The target was a pentatricopeptide repeat-containing protein from Escallonia rubra.

Target sequence: MEVLNCVINGLCKAGELRTALELFSGLPQKGLVPTVATYSMMIHGLCKGGQLERASDLVIEIEAKGCAPNVVTFNTLMRGFCHQGRRPHVIEILRKMKDRDVSPDASTASIIIDLLSKDEQHLQYLNLLPTFPRVD

Starting nanobody binder (both chains numbered sequentially): QVQLQESGGGLVQPGGSLRLSCAASGDINRFRHMGWYRQSPGKQRELVATILRKGRALHVYSVKGRFTISRENAKNAWYLQMNSLKPEDTGVYYCHARAWDGRDSWGQGTQVTVSS

A model of the two together, with the target as the first chain:
Amino acid sequence: MEVLNCVINGLCKAGELRTALELFSGLPQKGLVPTVATYSMMIHGLCKGGQLERASDLVIEIEAKGCAPNVVTFNTLMRGFCHQGRRPHVIEILRKMKDRDVSPDASTASIIIDLLSKDEQHLQYLNLLPTFPRVD
Amino acid sequence: QVQLQESGGGLVQPGGSLRLSCAASGDINRFRHMGWYRQSPGKQRELVATILRKGRALHVYSVKGRFTISRENAKNAWYLQMNSLKPEDTGVYYCHARAWDGRDSWGQGTQVTVSS
């Protein structure tokens, strides 16, 4: 898997997302099991390429295989949806992150602040972060 | 590119006060939010306080009631008034702003040391 992870990472960085997806999807037929790192690389590449639904599906898939996404994975997905202005998806991911006992970090708070700076009507979402006092 | 410069850091005893200033080289109305971060040795940079576009101030839990962020549009500046300082407030303080196009601007940092 290490060599294939390097190839997938290189393809994602080069913007060759279709090729990276084809290689990733073909791993089971080769008798190979994707690692958490493999999923993280694909999720990041999909987010950078704007395929956020596919990235969300991979998070569900990795969880179904008994692997726990980390804070970087959740932040990457939230940042992607925030960039597209899709606030309900960002909040859904934040709730999922907390439900999995993955602690929000400074990057998480930055994403939520950026989201709120565009629409201050939803300041109660700060209550999902341990960083801020509760907002009434 | 807008440049940010911090000032007002220094050494202070516990219970003391400092006022940090961030001067921007351009019009701060181009930012959708601006604020202050800090970094203690061996730790990640963390948010301290931010002002949203319409002027709402947000302070993190650990500093609420002690620190106050403010801004002065006419001077293209924002400030952090730090009262009742504790040793755990020691660190390098960075001013930060995010433009409407998503670009981040950071100052170079100013050292704050709270020690007896």
């Amino acid at each position: 898997m290490e060599v294939l992870n390097c190839v997938i990472n290189g393809l994602c960085k080069a913007g060759e997302l279709r090729t990276a997806l084809e290689l990733f999807s073909g791993l089971p037929q080769k008798g190979l099991v994707p690692t958490v790192a493999t999923y993280s690389m694909m999720i990041h590449g999909l987010c950078k390429g704007g395929q956020l639904e596919r990235a969300s599906d991979l998070v569900i898939e990795i969880e179904a295989k008994g692997c726990a996404p980390n804070v970087v994975t959740f932040n990457t997905l939230m940042r992607g949806f925030c960039h597209q202005g899709r606030r309900p998806h960002v909040i859904e991911i934040l709730r999922k992150m907390k439900d999995r006992d993955v602690s929000p970090d400074a990057s998480t708070a930055s994403i939520i602040i950026d989201l709120l700076s565009k629409d201050e009507q939803h300041l109660q979402y700060l209550n999902l972060l341990p960083t801020f006092p509760r907002v009434d | 590119q807008v440049q940010l410069q911090e000032s007002g850091g220094g050494l202070v005893q516990p219970g003391g006060s400092l006022r940090l200033s961030c001067a921007a080289s351009g019009d701060i109305n181009r930012f959708r939010h601006m604020g202050w971060y800090r970094q203690s040795p061996g730790k990640q940079r963390e948010l301290v306080a931010t002002i949203l576009r319409k002027g709402r101030a947000l302070h993190v839990y650990s500093v609420k009631g002690r620190f106050t962020i403010s801004r002065e549009n006419a001077k293209n500046a924002w400030y952090l008034q730090m009262n009742s300082l504790k040793p755990e407030d020691t660190g390098v303080y960075y001013c930060h702003a995010r433009a409407w196009d998503g670009r981040d601007s950071w100052g170079q940092g100013t050292q704050v040391t709270v020690s007896s």

All structures and effects on binding described here came from computation rather than experiment.

The first trial, L52G in the binder's CDR2, was predicted to bind worse than the starting design. L52 had rested against target E120, whereas the variant could not be placed reliably on the target. Glycine probably gave up that contact and may also have loosened the loop. The starting design was kept.

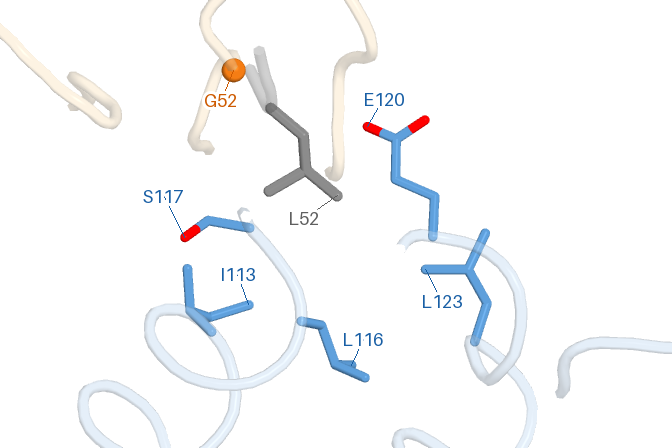
L52G near target I113, L116, S117, E120 and L123, with the old side chain in gray, the new one in orange and target residues in blue. Dashes in these pictures mark polar contacts in a single prediction; the discussion ignores those that don't recur across predictions.

In trial 2, predicted binding after H59F in CDR2 was weaker than that of the starting design. Binder H59 had only grazed target F132 and P133, and the variant had no dependable binding geometry. Such marginal contacts did not explain the loss.

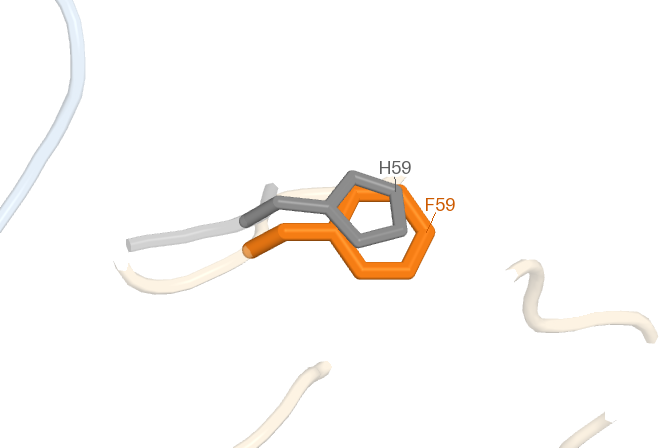
H59F, with no target residue close enough to be drawn.

Trial 3 combined L52I and L58M in CDR2, and the predicted effect was unfavorable. Binder L52 had touched target E120, and L58 had lain against the hydrophobic L126 and F132. The variant's position was uncertain. Both substitutions preserved nonpolar character, so side-chain shape may have mattered, but neither could be blamed individually.

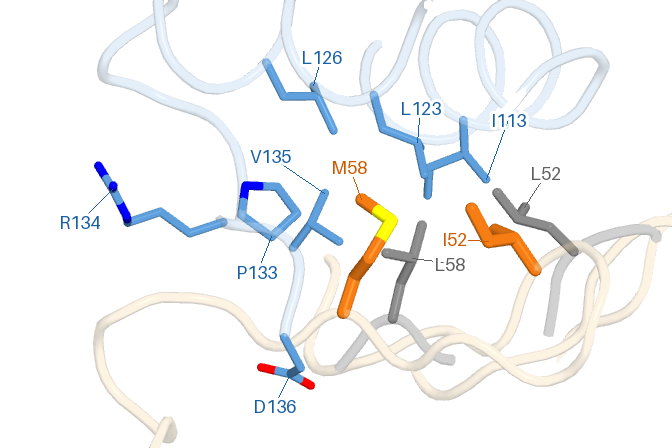
L52I and L58M near target I113, L123, L126 and P133 to D136.

With H33G in CDR1 and R56I in CDR2, tested in trial 4, the target was expected to be held more weakly. Binder H33 had contacted target I113 and S117, and R56 had reached L123. No reliable complex emerged. Removal of the ring at position 33 was a plausible cause, although R56I may have contributed.

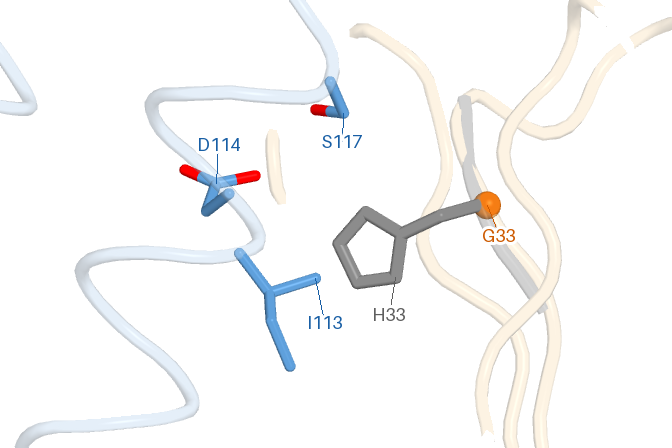
H33G, laid onto the earlier design's pose, near target I113, D114 and S117.

Under L58W, in trial 5, modelled binding was worse. The binder's leucine had sat against target L126 and F132, and the tryptophan variant could not be positioned with confidence. The indole was perhaps too bulky for this hydrophobic patch. The starting design remained the best design so far.

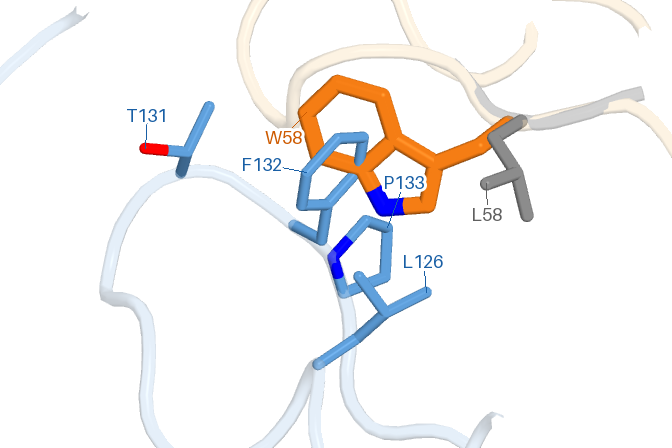
L58W, laid onto the earlier design's pose, near target L126, T131, F132 and P133.

In trial 6, L52F was predicted to bind better than the best design so far. Where leucine had met only target E120, phenylalanine also reached I113, S117 and L123, and binder R32 gained contact with S117. The broad ring probably covered this partly nonpolar, largely helical surface more fully. L52F was carried forward.

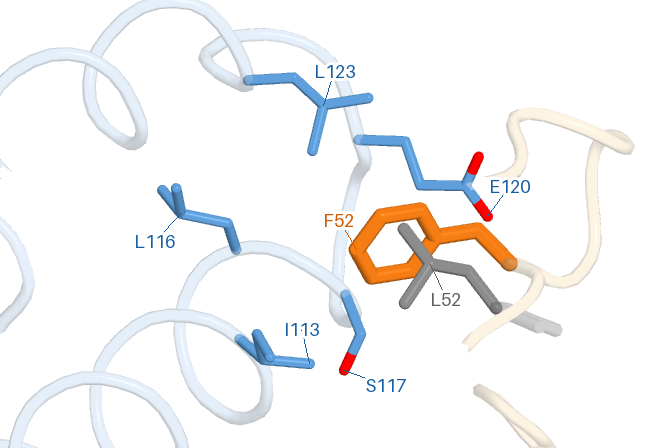
L52F among target I113, L116, S117, E120 and L123.

In trial 7, computed binding after H33Y and L58I exceeded that of the best design so far. Binder Y33 preserved the histidine's contacts with target I113 and S117 and added contact and a hydrogen bond with D114. I58 touched target I113 as well as L126 and F132. Elsewhere, binder R32 formed a hydrogen bond to the target's D114 backbone, and framework Y37 formed one to target S110. Binder F52 lost target L123, and binder R53 and K54 lost backbone hydrogen bonds to target E120. Closer engagement around I113 and D114 apparently outweighed these losses, though the credit could not be divided. Both substitutions were retained.

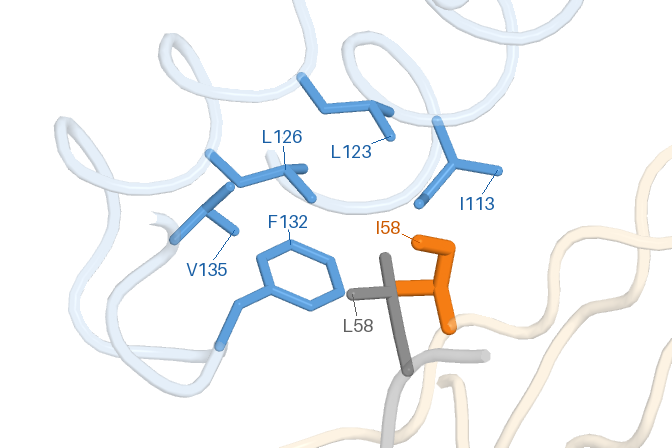
L58I near target I113, L123, L126, F132 and V135.

Trial 8 paired Y33E with R56Y, and the prediction was much worse. Binder Y33 had hydrogen-bonded to target D114, while R56 at this stage formed a salt bridge with target E120 and touched L123. The variant had no trustworthy placement. Glutamate would have brought a negative charge near D114, and tyrosine could not form the salt bridge, so either might have hurt.

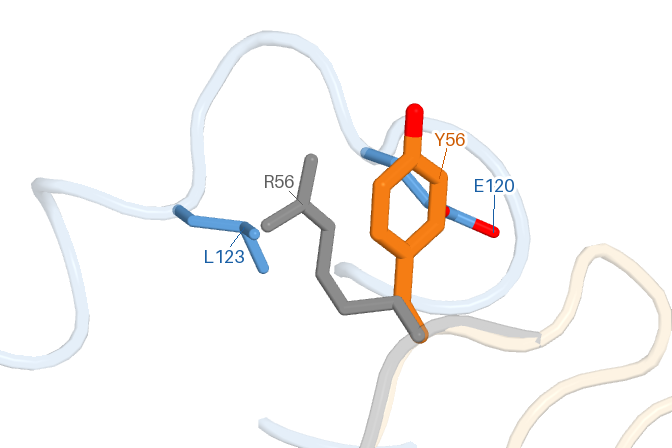
R56Y, laid onto the earlier design's pose, near target E120 and L123.

Trial 9 introduced R56H together with R98K in CDR3, and the target was expected to be bound less tightly. Binder H56 still touched target L123 but made a hydrogen bond to E120 in place of the salt bridge. K98 maintained the salt bridge to target D114 without arginine's additional packing. Binder F52 exchanged target L116 for L123, and binder R53 and K54 regained their backbone hydrogen bonds to E120. These gains apparently did not make up for replacing the arginines.

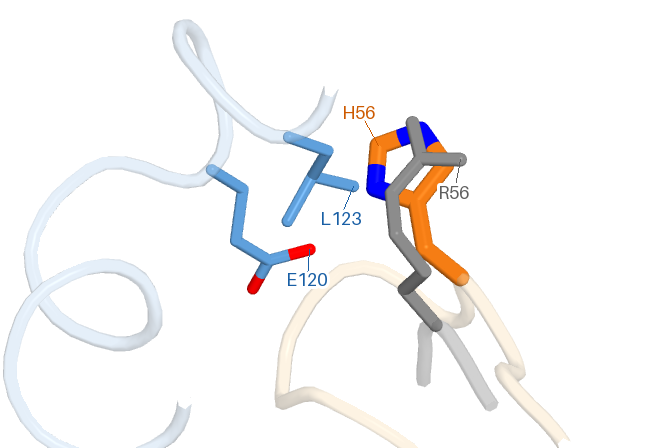
R56H beside target E120 and L123.

Under Y33T and R56N, in trial 10, predicted binding fell sharply. Binder Y33 had spanned target I113, D114 and S117, and R56 had paired with target E120. The new complex was poorly defined. Both replacements were shorter and uncharged, and probably could not reproduce those interactions.

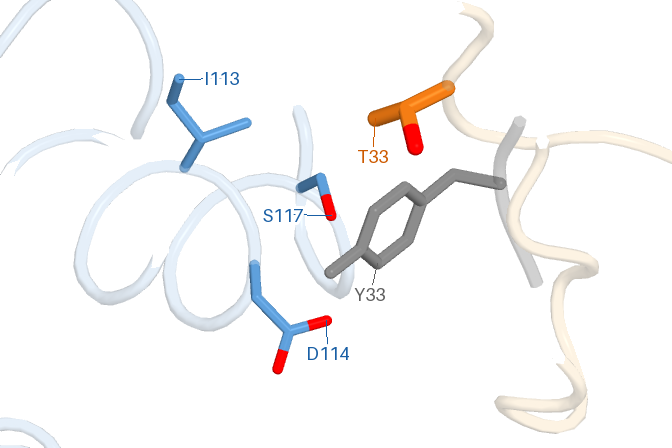
Y33T near target I113, D114 and S117.

In trial 11, K54N in CDR2 was predicted to bind worse than the best design so far. The binder's lysine had only brushed target E120, whereas asparagine hydrogen-bonded to it. However, binder R32 lost its hydrogen bond to the target's D114 backbone. That loss, or the removal of a positive charge near E120, may have outweighed the new bond.

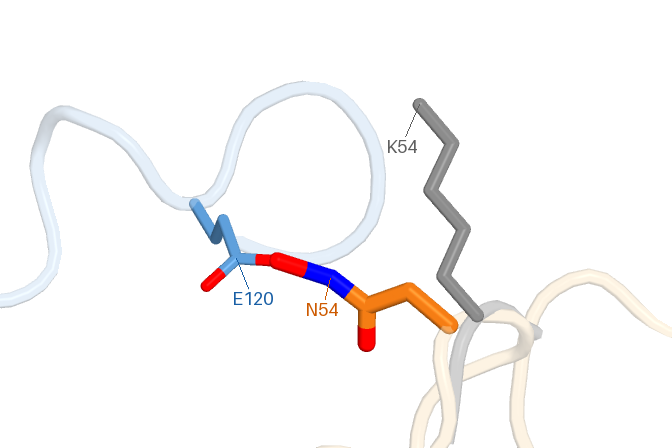
K54N beside target E120.

In trial 12, modelled binding after Y33A was far below that of the best design so far. Alanine lacked the ring that had lain against target I113, D114 and S117 and the hydroxyl available to D114, and no credible binding arrangement was found. Because this substitution stood alone, it showed that losing the tyrosine sufficed for a large predicted drop. Y33 stayed.

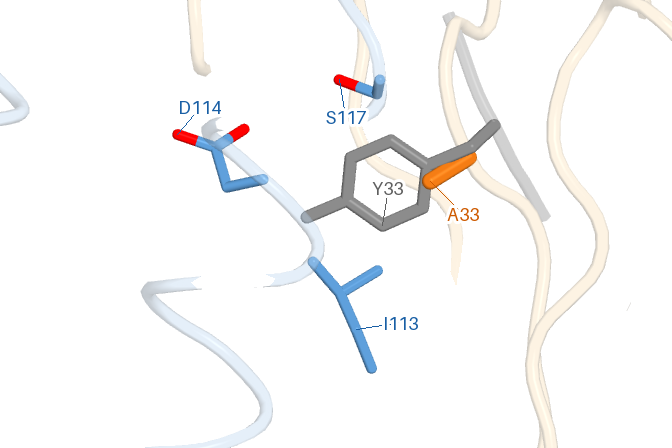
Y33A near target I113, D114 and S117.

Trial 13 joined F52W with A57K in CDR2, and the predicted effect was favorable. Binder W52 kept the phenylalanine's contacts with target I113, L116, S117 and E120 and extended to L123. Neither alanine nor lysine at position 57 touched the target consistently. Binder K54 recovered contact and a backbone hydrogen bond with target E120, and framework Q44 met target A106. Binder R32 was no longer close to the like charge of target K118, while binder Y61 lost contact with target F132. The larger ring offered a plausible explanation, but was not tested apart from A57K. Both substitutions were carried forward.

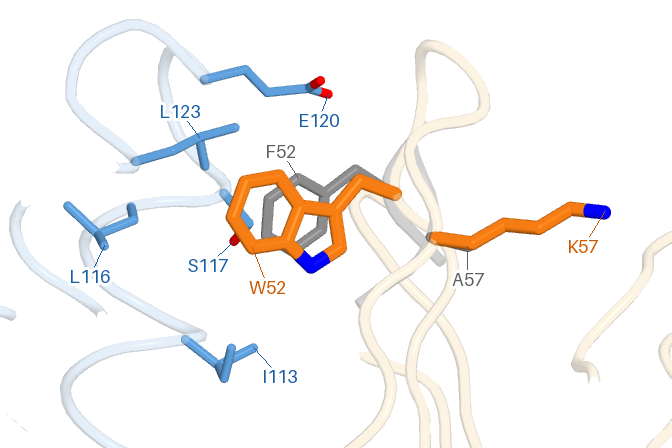
F52W and A57K, with target I113, L116, S117, E120 and L123.

With I58L and R98Y, in trial 14, the target was expected to be held far more weakly. Binder I58 had contacted target I113 and F132, and R98 had formed a salt bridge with D114. The variant could not be placed reliably. Leucine had been accommodated at position 58 in earlier designs, which made the lost charge pair the likelier cause, although this was not isolated.

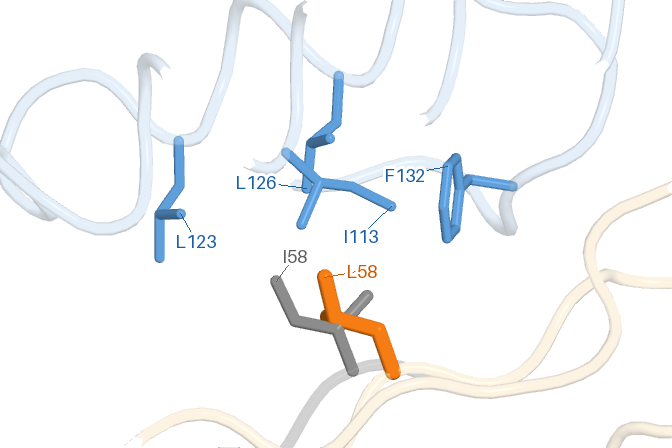
I58L near target I113, L123, L126 and F132.

Under W52R and H59R, in trial 15, computed binding was much poorer. Binder W52 had covered the target surface from I113 to L123, whereas H59 had scarcely reached target P133. The variant's orientation was unresolved. Despite the nearby target E120, a flexible, charged arginine probably suited the nonpolar parts of this surface poorly. A contribution from H59R could not be excluded.

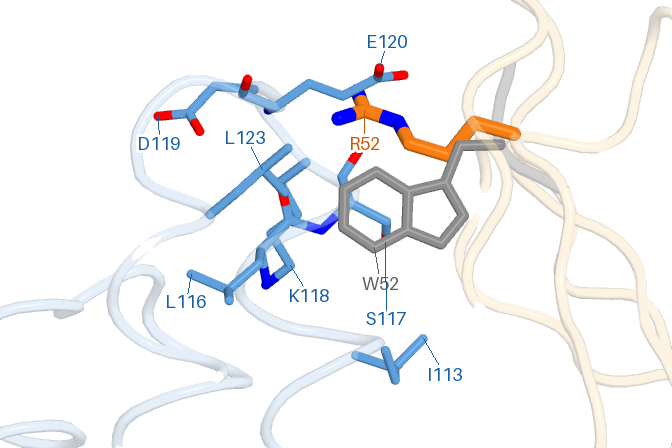
W52R, laid onto the earlier design's pose, near target I113, L116 to E120 and L123.

In trial 16, R32N in CDR1 was predicted to bind far worse than the best design so far. The binder's arginine had formed a salt bridge with target D114, hydrogen-bonded to the D114 backbone and to S117, and leaned against K118. The variant yielded no dependable complex. Asparagine presumably lacked both the reach and the charge to sustain this network.

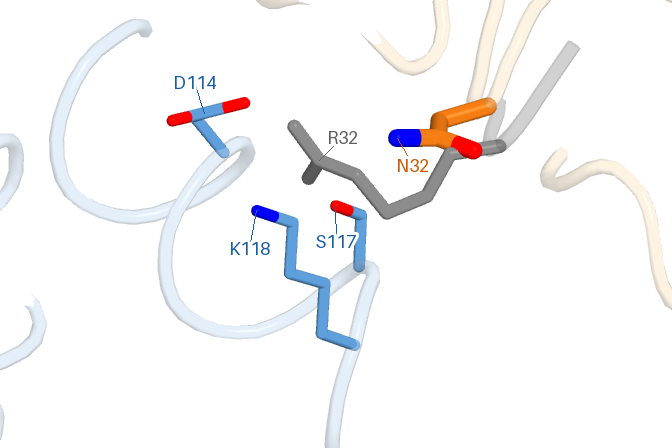
R32N near target D114, S117 and K118.

In trial 17, predicted binding after R53Q and R56F in CDR2 was much weaker than that of the best design so far. Binder R53 had made only glancing contact with target E120, and R56 had rested on target L123. The variant's placement was uncertain. These modest contacts did not account for so large a drop, though the removal of positive charge near E120 may have played a part.

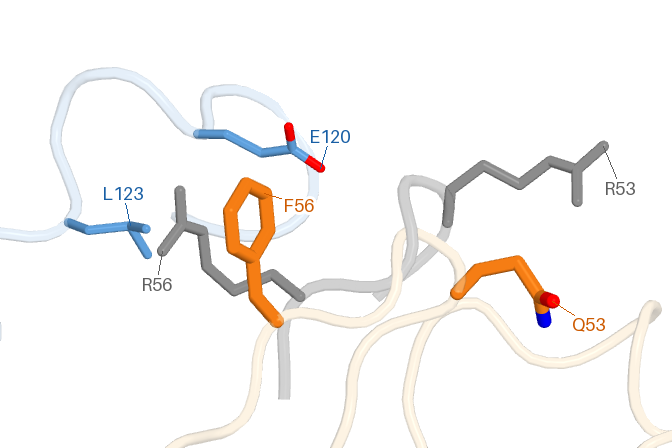
R53Q and R56F near target E120 and L123.

Trial 18 combined Y33K with T50N in CDR2, and the prediction was much worse. Binder Y33 and T50 had both touched target I113, with Y33 also engaging D114 and S117. No reliable arrangement was obtained. Lysine might have paired with D114, but the more polar replacements probably covered I113 less well. Neither was adopted.

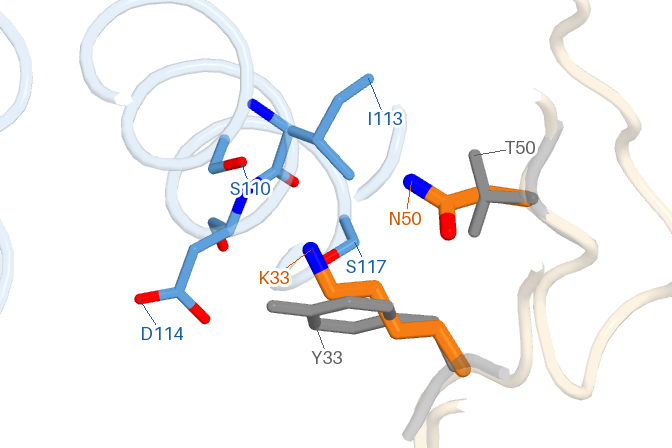
Y33K and T50N, laid onto the earlier design's pose, near target S110, I113, D114 and S117.

The best design overall came from trial 13 and carried H33Y, L52W, A57K and L58I. It was predicted to bind far better than the starting design, with moderate confidence in its modelled interface.

Final sequence: QVQLQESGGGLVQPGGSLRLSCAASGDINRFRYMGWYRQSPGKQRELVATIWRKGRKIHVYSVKGRFTISRENAKNAWYLQMNSLKPEDTGVYYCHARAWDGRDSWGQGTQVTVSS

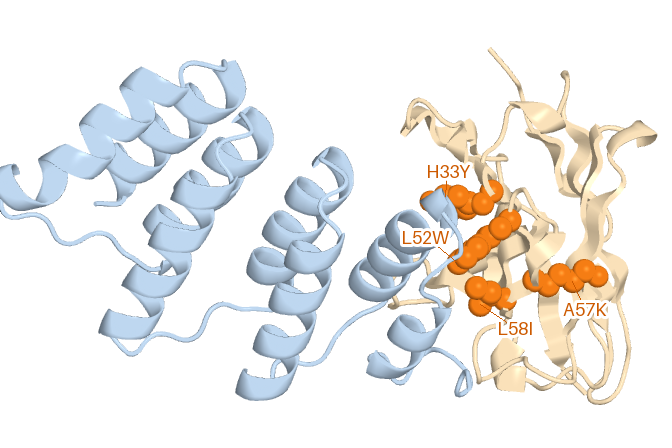
The final complex, with the target in pale blue, the binder in pale orange and the side chains that differ from the start as orange spheres.

Overall, the predictions favored nonpolar coverage of target I113 and its neighbors, flanked by positive charges near D114 and E120. Binder position 52 favored a large aromatic side chain spanning target I113 to L123. Position 33 favored tyrosine, which combined contact with I113 and a hydrogen bond to D114. Position 58 accommodated leucine or isoleucine against target F132. Arginines at binder positions 32 and 98 paired with target D114, with the evidence clearest for R32. Basic residues at 53, 54 and 56 also appeared worth keeping, although only K54 was tested alone.

The binder's framework supplied further contacts that were never varied. Q44 and Y37 hydrogen-bonded to the target around D105 to S110, L47 touched I113 and F132, and V60, Y61 and K64 lined the target's T131 to P133 loop.

The predictions disfavored glycine at binder position 52, tryptophan at 58, phenylalanine at 59, asparagine at 32 or 54, and alanine at 33. Other small or charged residues at 33 and arginine at 52 also fared poorly, though only in combination with other substitutions.